A minibinder against a bacterial NifU domain

The starting design is an 84-residue helical minibinder that lays its second and fourth helices against a mostly helical surface of its target, a bacterial NIF system FeS cluster assembly NifU C-terminal domain-containing protein. All structures and outcomes here are computed predictions, and real binding may differ.

The target sequence, which may be one domain of the protein: MTQAWDDLPPTREAVESWLDQIRPALVADGGNVELNVVDRDGTVRIALEGACTDCPTRLATLRPGIEEPLREALAGIPAVIAVDS

The starting binder sequence: SLRREIERLIRLLKENAHIQGAKFSITTLEQALEKEPRLGEEFRIKLREQERAYMEALKAGDEEAASEINSVDGFELIKLVIAN

Predicted starting complex, target first:
Amino acid sequence: MTQAWDDLPPTREAVESWLDQIRPALVADGGNVELNVVDRDGTVRIALEGACTDCPTRLATLRPGIEEPLREALAGIPAVIAVDS
Amino acid sequence: SLRREIERLIRLLKENAHIQGAKFSITTLEQALEKEPRLGEEFRIKLREQERAYMEALKAGDEEAASEINSVDGFELIKLVIAN
């Protein structure tokens, strides 16, 4: 059963709590992630910071490391958009 | 034991700390040690897969592949760590 039509947008607090669980690993690698906003439709907008901005680690952080697990952990996220900071 | 397997991979990553993503994986595995009694068979399988692939990349001298393993497989492991 798909969950798409039963899903409510996540709260900002739920997204932030999830991000806090991966932040120690990101910071150890010289990067960070900051939550900008959770849009009304559930789209999560984050900013990648530090060493994450210019290497394979940044690409790995966004695609497999944040977007997919975040959407699996929290319902109601149609997209994760990373912006420059 | 699972603890020994985790510690073995940490040591290998520390020996190759110049490869990108090594500190990400090290930190993930240190978090896993804190939860070790609760980690299940899926984590053990993924851990062994990461170690095997990482050792093969190092043996081949393929640091780009090793860096990708640190990131991709490292996120698979941290997902299991934070789920428990």

On the binder's second helix, K23 rests against target A28, F24 covers target A25, L26 and D29, and T27 meets target P24 and A25. On its fourth helix, F75 lies over target T61 and G65, I78 touches target I22, K79 leans on target P69, and I82 sits against target W18 and Q21. This design is the first baseline, the best design so far, from which each variant is made and against which it is judged.

The first variant combines G21Y and T28M, and it ranks worse. In the baseline, binder G21 lies in a loop at the edge of target D29, and binder T28 only grazes target A25. Both mutations add bulk where there may be little room, but the variant cannot be placed reliably on the target, so crowding is only a guess.

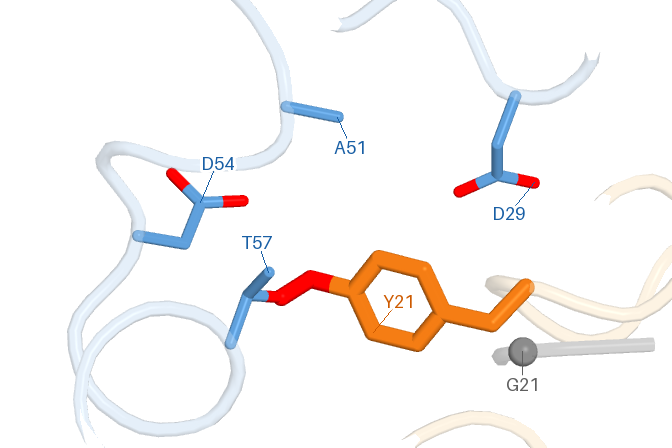
The G21Y mutation, with the old residue in gray, the new side chain in orange, and target D29, A51, D54 and T57 in blue. Dashes in these pictures mark polar contacts in a single prediction; the text follows the consensus of the predictions, so the two can differ.

F75L, made alone, leaves predicted binding about the same. Leucine keeps the phenylalanine's contacts with target T61 and G65 and also reaches L62. This patch appears to accept an aliphatic side chain as readily as a phenyl ring. With no clear gain, the baseline keeps F75.

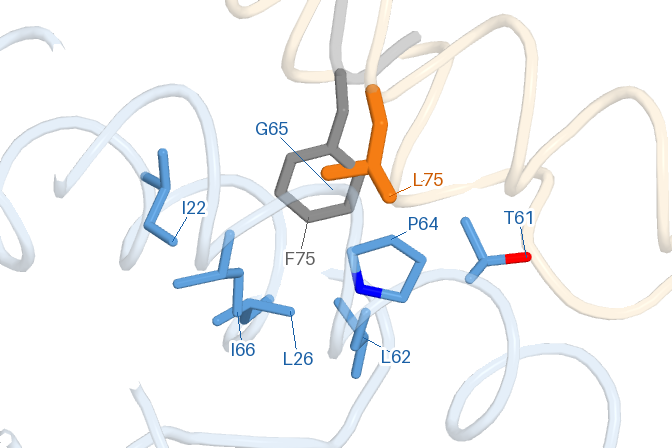
F75L among target I22, L26, T61, L62, G65 and I66.

Together, G21A, T27A, F75M and I82F are predicted to destabilize the complex greatly. Besides altering the loop glycine, they shorten the side chain facing target P24 and A25, put a flexible chain in place of the ring over T61 and G65, and enlarge the residue beside W18 and Q21. No dependable arrangement of the two proteins emerges, and the loss cannot be assigned to any one mutation.

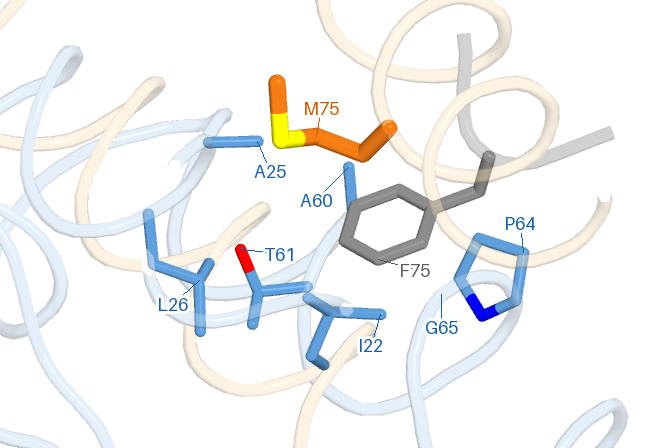
F75M near target T61, P64 and G65, with the variant laid onto the baseline's pose.

F75L returns alongside I82K, and the pair ranks far worse, with no trustworthy binding geometry. Since F75L alone is tolerated, suspicion falls on I82K. Isoleucine offers a compact nonpolar surface to target W18 and Q21, and a flexible, charged lysine is probably a poor substitute.

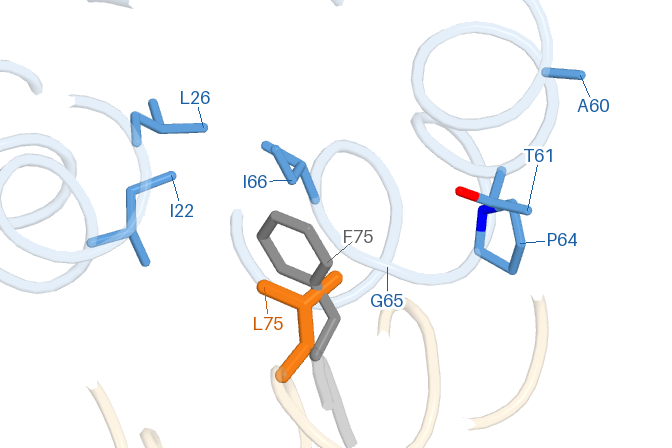
The F75L mutation of this pair, with target I22, L26, T61, G65 and I66.

The combination of F24K and Q31Y is predicted to impair binding severely. Binder F24 had covered target A25, L26 and D29, while binder Q31 lay just within reach of target Q21, P24 and A25. Lysine could in principle pair with the aspartate, but the model finds no convincing placement. Losing the nonpolar cover over A25 and L26 is a plausible cause, although the tyrosine may contribute.

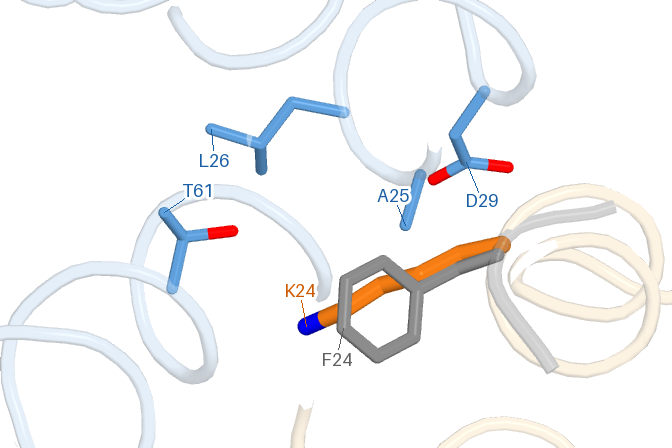
F24K beside target A25, L26 and D29, with the variant superimposed on the baseline's pose.

The single mutation I78F ranks worse. The binder's isoleucine had met target I22, one branched hydrocarbon against another, and with phenylalanine the binder's position becomes uncertain. Both residues are hydrophobic, so the likely difficulty is the size and shape of the rigid ring.

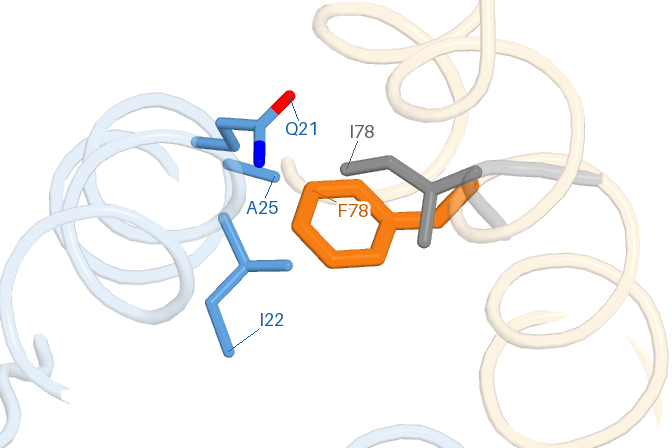
I78F near target Q21, I22 and A25, with the variant laid onto the baseline's pose.

With F24L and S71L, the ranking is essentially unchanged. Binder L24 still touches target A25 and D29 but no longer reaches L26. Binder L71 meets target R58, whereas the serine only skimmed T57 and A60. Nearby, binder V72 picks up target T61, and binder F75 exchanges T61 for L62 and I66. The gains and losses may offset each other, and neither mutation is carried forward.

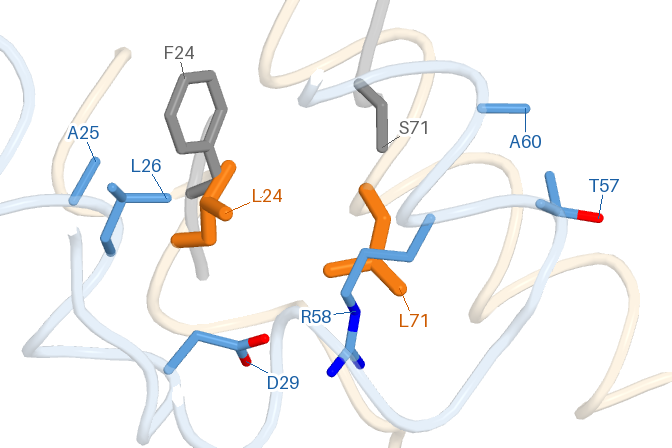
F24L and S71L with target A25, L26, D29, T57, R58 and A60.

A different pair at the same positions, F24W and S71N, is predicted to destabilize the complex. The new contacts cannot be read with confidence. Tryptophan may be too large for the phenylalanine's place over target A25, L26 and D29, but its effect cannot be separated from that of the asparagine introduced near target T57 and A60.

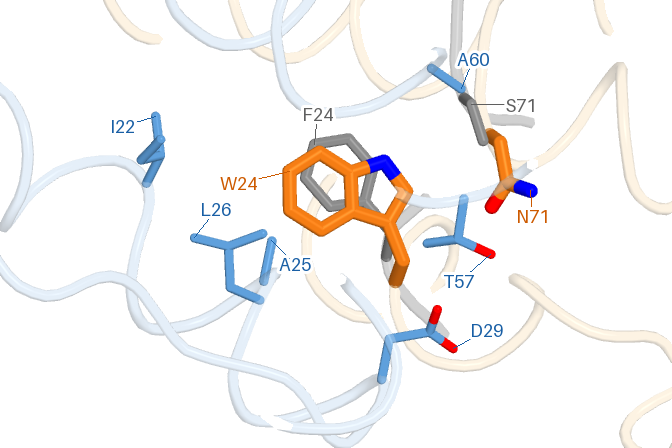
F24W and S71N with target I22, A25, L26, D29, T57 and A60.

F24N on its own ranks far worse. A small polar amide replaces the ring that covered target A25, L26 and D29, and the binder no longer settles into a defined position. This variant isolates position 24, and it suggests that the interface depends heavily on nonpolar surface there.

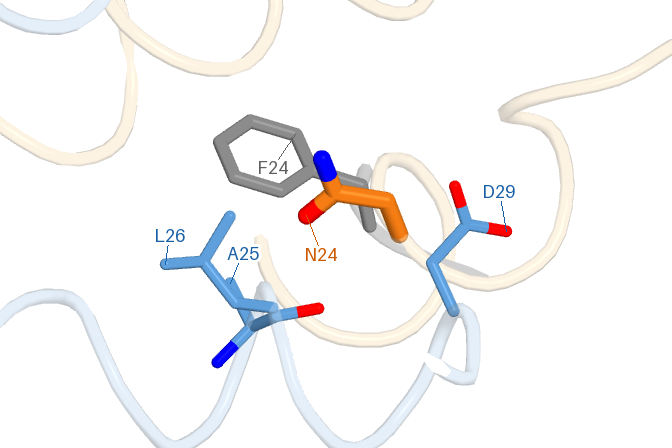
F24N beside target A25, L26 and D29.

A22N with K79Q is predicted to impair binding greatly. Binder A22 had been marginal to target D29, and binder K79 had rested on target P69, as the long hydrocarbon stem of a lysine can do against a proline ring. Glutamine shortens that stem and removes a positive charge facing an acidic target. Either change could matter, as could the new asparagine, but the modelled complex is too uncertain to tell.

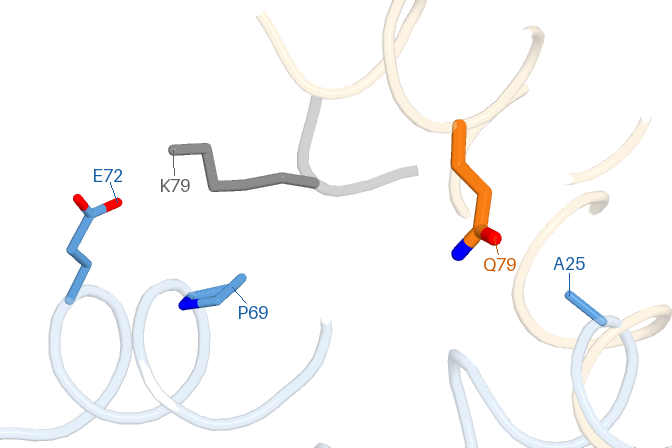
K79Q with target A25, P69 and E72, the variant superimposed on the baseline's pose.

The next variant carries K23F, F24S, I78Y and I82L, and it ranks far worse. The mutations alter the contacts with target A28, the patch around A25, I22 and W18 all at once, and no reliable fit remains. A small polar residue at 24 and a ring at 78 both resemble changes that were unfavorable alone, so little can be concluded about K23F or I82L.

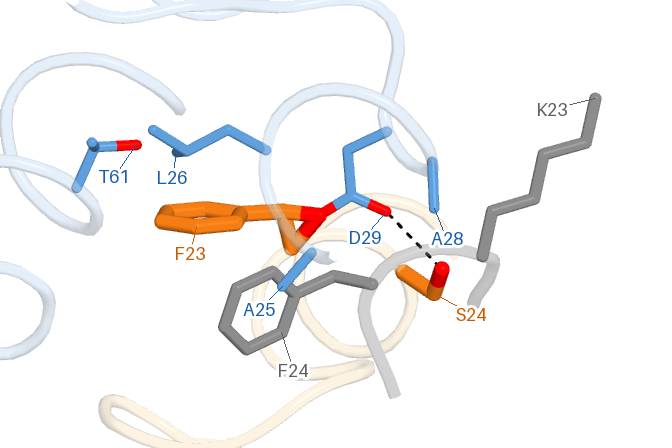
F24S and K23F with target A25, L26, A28 and D29.

S71Y and F75W together are predicted to improve binding. Where serine scarcely reached the target, binder Y71 lies against target D29 and R58 and forms a hydrogen bond to D29. Binder W75 keeps target T61 and G65 and extends to I22, L26, L62 and I66. Glycine leaves a low spot on a helix surface, and the broad indole probably uses the room over G65 to reach the surrounding hydrophobic side chains. Each new residue spans both helical stretches of the target site, so the credit stays with the pair, and this variant becomes the baseline.

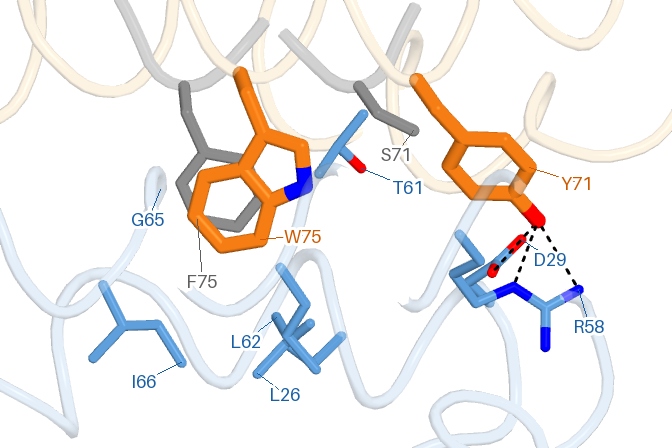
F75W and S71Y with target L26, D29, R58, T61, L62, G65 and I66.

On this new baseline, Q20Y, Y71H, V72T and I78F are predicted to destabilize the complex severely. The binder's placement is unresolved, but the old contacts suggest several causes. Histidine may be too short to keep the hydrogen bond to target D29, threonine adds polarity where binder V72 met target T61, and phenylalanine beside target I22 has already been unfavorable alone. The effect of replacing binder Q20, a loop residue at the fringe of target C55, is unknown.

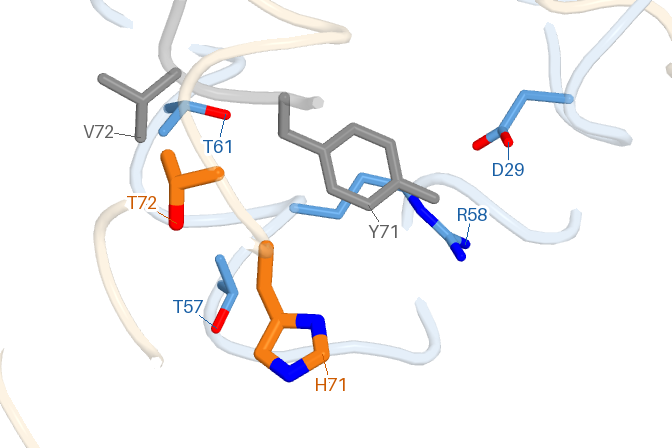
Y71H and V72T near target D29, T57, R58 and T61, with the variant laid onto the baseline's pose.

Pairing T27M with Y71D gives a variant that ranks far worse and has no well-defined position on the target. Aspartate gives up the tyrosine's ring and hydrogen bond donor, and although it might pair with target R58, it would also bring a like charge toward D29. Methionine may separately crowd target P24 and A25, where the compact threonine had fitted.

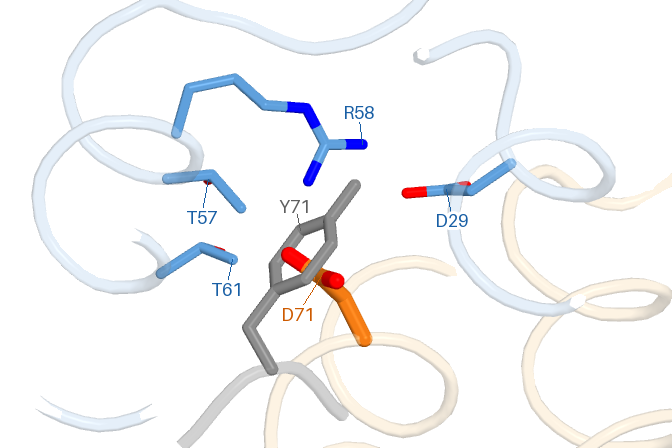
Y71D with target D29, T57, R58 and T61.

The set E15R, K23S, Y54F and I78L is predicted to stabilize the complex, and all four mutations enter the baseline. The contacts do not explain the gain. Binder positions 15 and 54 make no consistent contact with the target before or after, S23 touches target A28 as the lysine did, and L78 touches target I22 as the isoleucine did. Binder W75 even loses its contact with target L26.

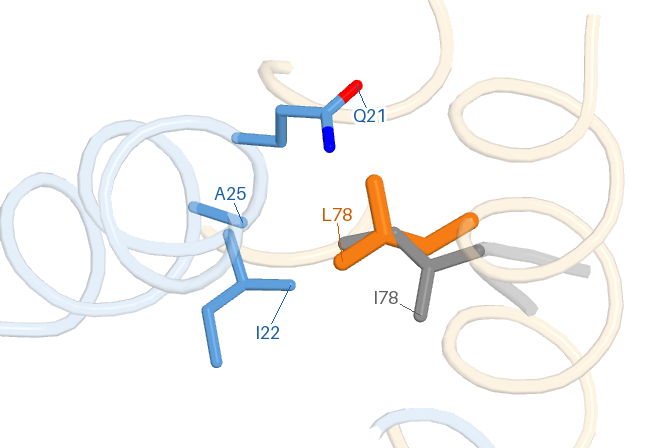
I78L beside target Q21, I22 and A25.

S23Y, a single mutation, ranks better and is carried forward. The binder's tyrosine meets the same target residue as the serine, A28, and the neighboring binder F24 regains a contact with target L26 that had lapsed in the baseline. A flat ring probably covers the alanine's methyl group more fully, and it may help seat this end of the second helix.

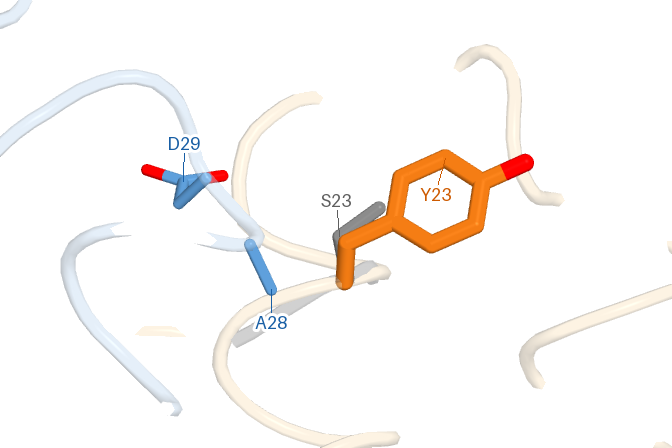
S23Y beside target A28 and D29.

L78F alone is predicted to impair binding greatly. The phenylalanine still touches target I22, but binder I82 loses target Q21 and binder T27 loses target A28. Losses on both binder helices suggest that the ring acts as a wedge, keeping its own contact while holding other residues away. This agrees with the earlier result for I78F.

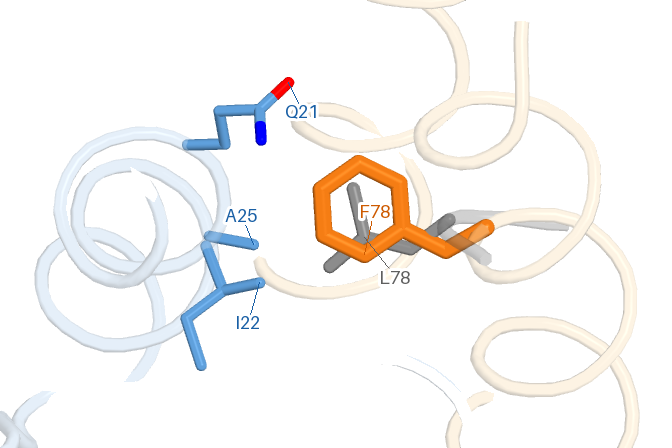
L78F beside target Q21, I22 and A25.

F24Y adds only a hydroxyl group, yet it ranks far worse. The ring keeps target A25 and D29 but trades L26 for L62, and binder Y71 loses a contact with target C55. The hydroxyl may be poorly accommodated among the leucines, where it would shed water without gaining a partner, and may push the ring out of place.

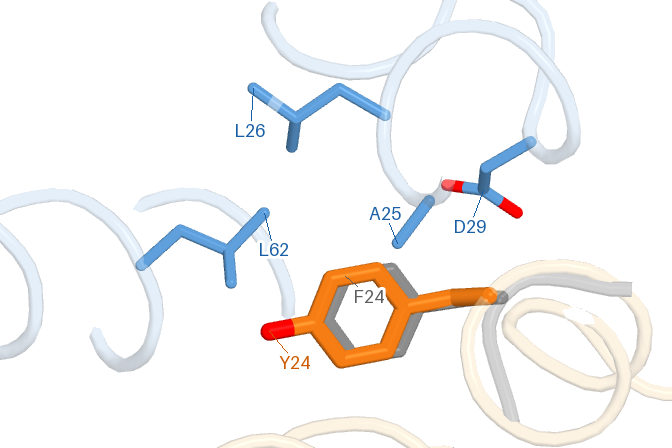
F24Y among target A25, L26, D29 and L62.

E68R combined with W75F is predicted to destabilize the complex greatly. Binder position 68 touches target T57 with either side chain, while the smaller ring at 75 keeps target L62, G65 and I66 but lets go of I22 and T61. The lost reach is a likely cause, although reversing a charge near target R58 could also contribute.

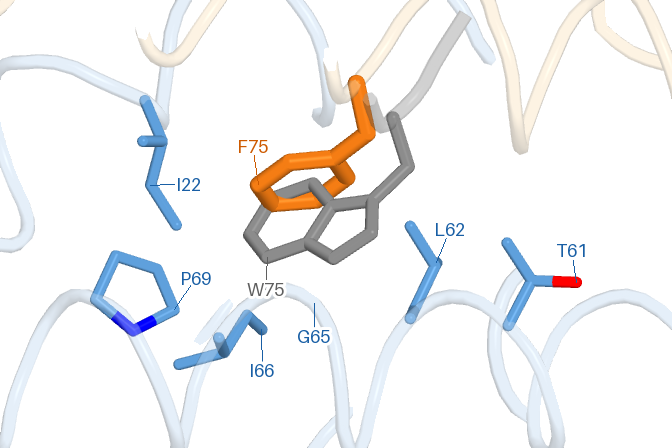
W75F with target I22, T61, L62, G65, I66 and P69.

The best design overall is the baseline established by S23Y. It differs from the start by E15R, K23Y, Y54F, S71Y, F75W and I78L, ranks far better than the starting design, and has a confidently predicted interface.

Its sequence: SLRREIERLIRLLKRNAHIQGAYFSITTLEQALEKEPRLGEEFRIKLREQERAFMEALKAGDEEAASEINYVDGWELLKLVIAN

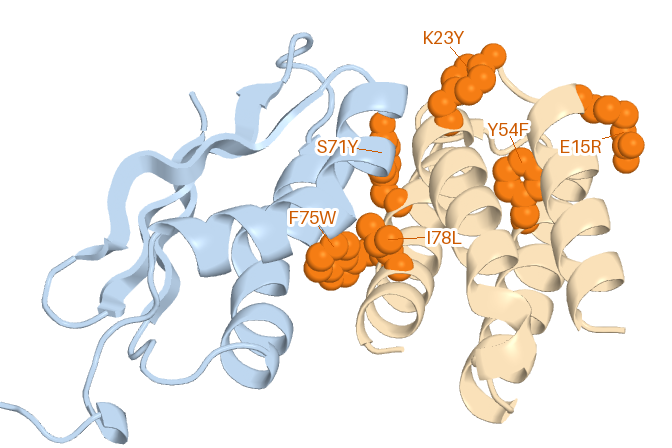
The whole final complex, with the target in pale blue, the binder in pale orange, and the side chains that differ from the start as orange spheres.

Against this target, the predictions favor a binder whose fourth helix bridges the two helical stretches of the site with large aromatic side chains. Tryptophan at binder position 75 covers target I22, T61, L62, G65 and I66, while tyrosine at 71 hydrogen bonds to target D29 and lies along C55, T57 and R58. On the second helix, they favor phenylalanine at 24 over target A25, L26 and D29, with leucine tolerated in one combination, and tyrosine over serine at 23 against target A28. Binder position 78 is best kept aliphatic, as leucine or isoleucine against target I22.

Around this core, the favored design keeps binder T27 against target P24, A25 and A28, binder I82 against target W18 and Q21, binder K79 on target P69, and binder E68 on target T57, with binder Q31 hydrogen bonding to the backbone of target Q21. These positions are changed only in combinations, so their individual needs are less certain. The predictions argue most clearly against a polar group at 24, even a hydroxyl on the ring, and against an aromatic ring at 78. Less directly, they discourage lysine at 82, aspartate or histidine at 71, tryptophan at 24, and a return to a smaller ring at 75.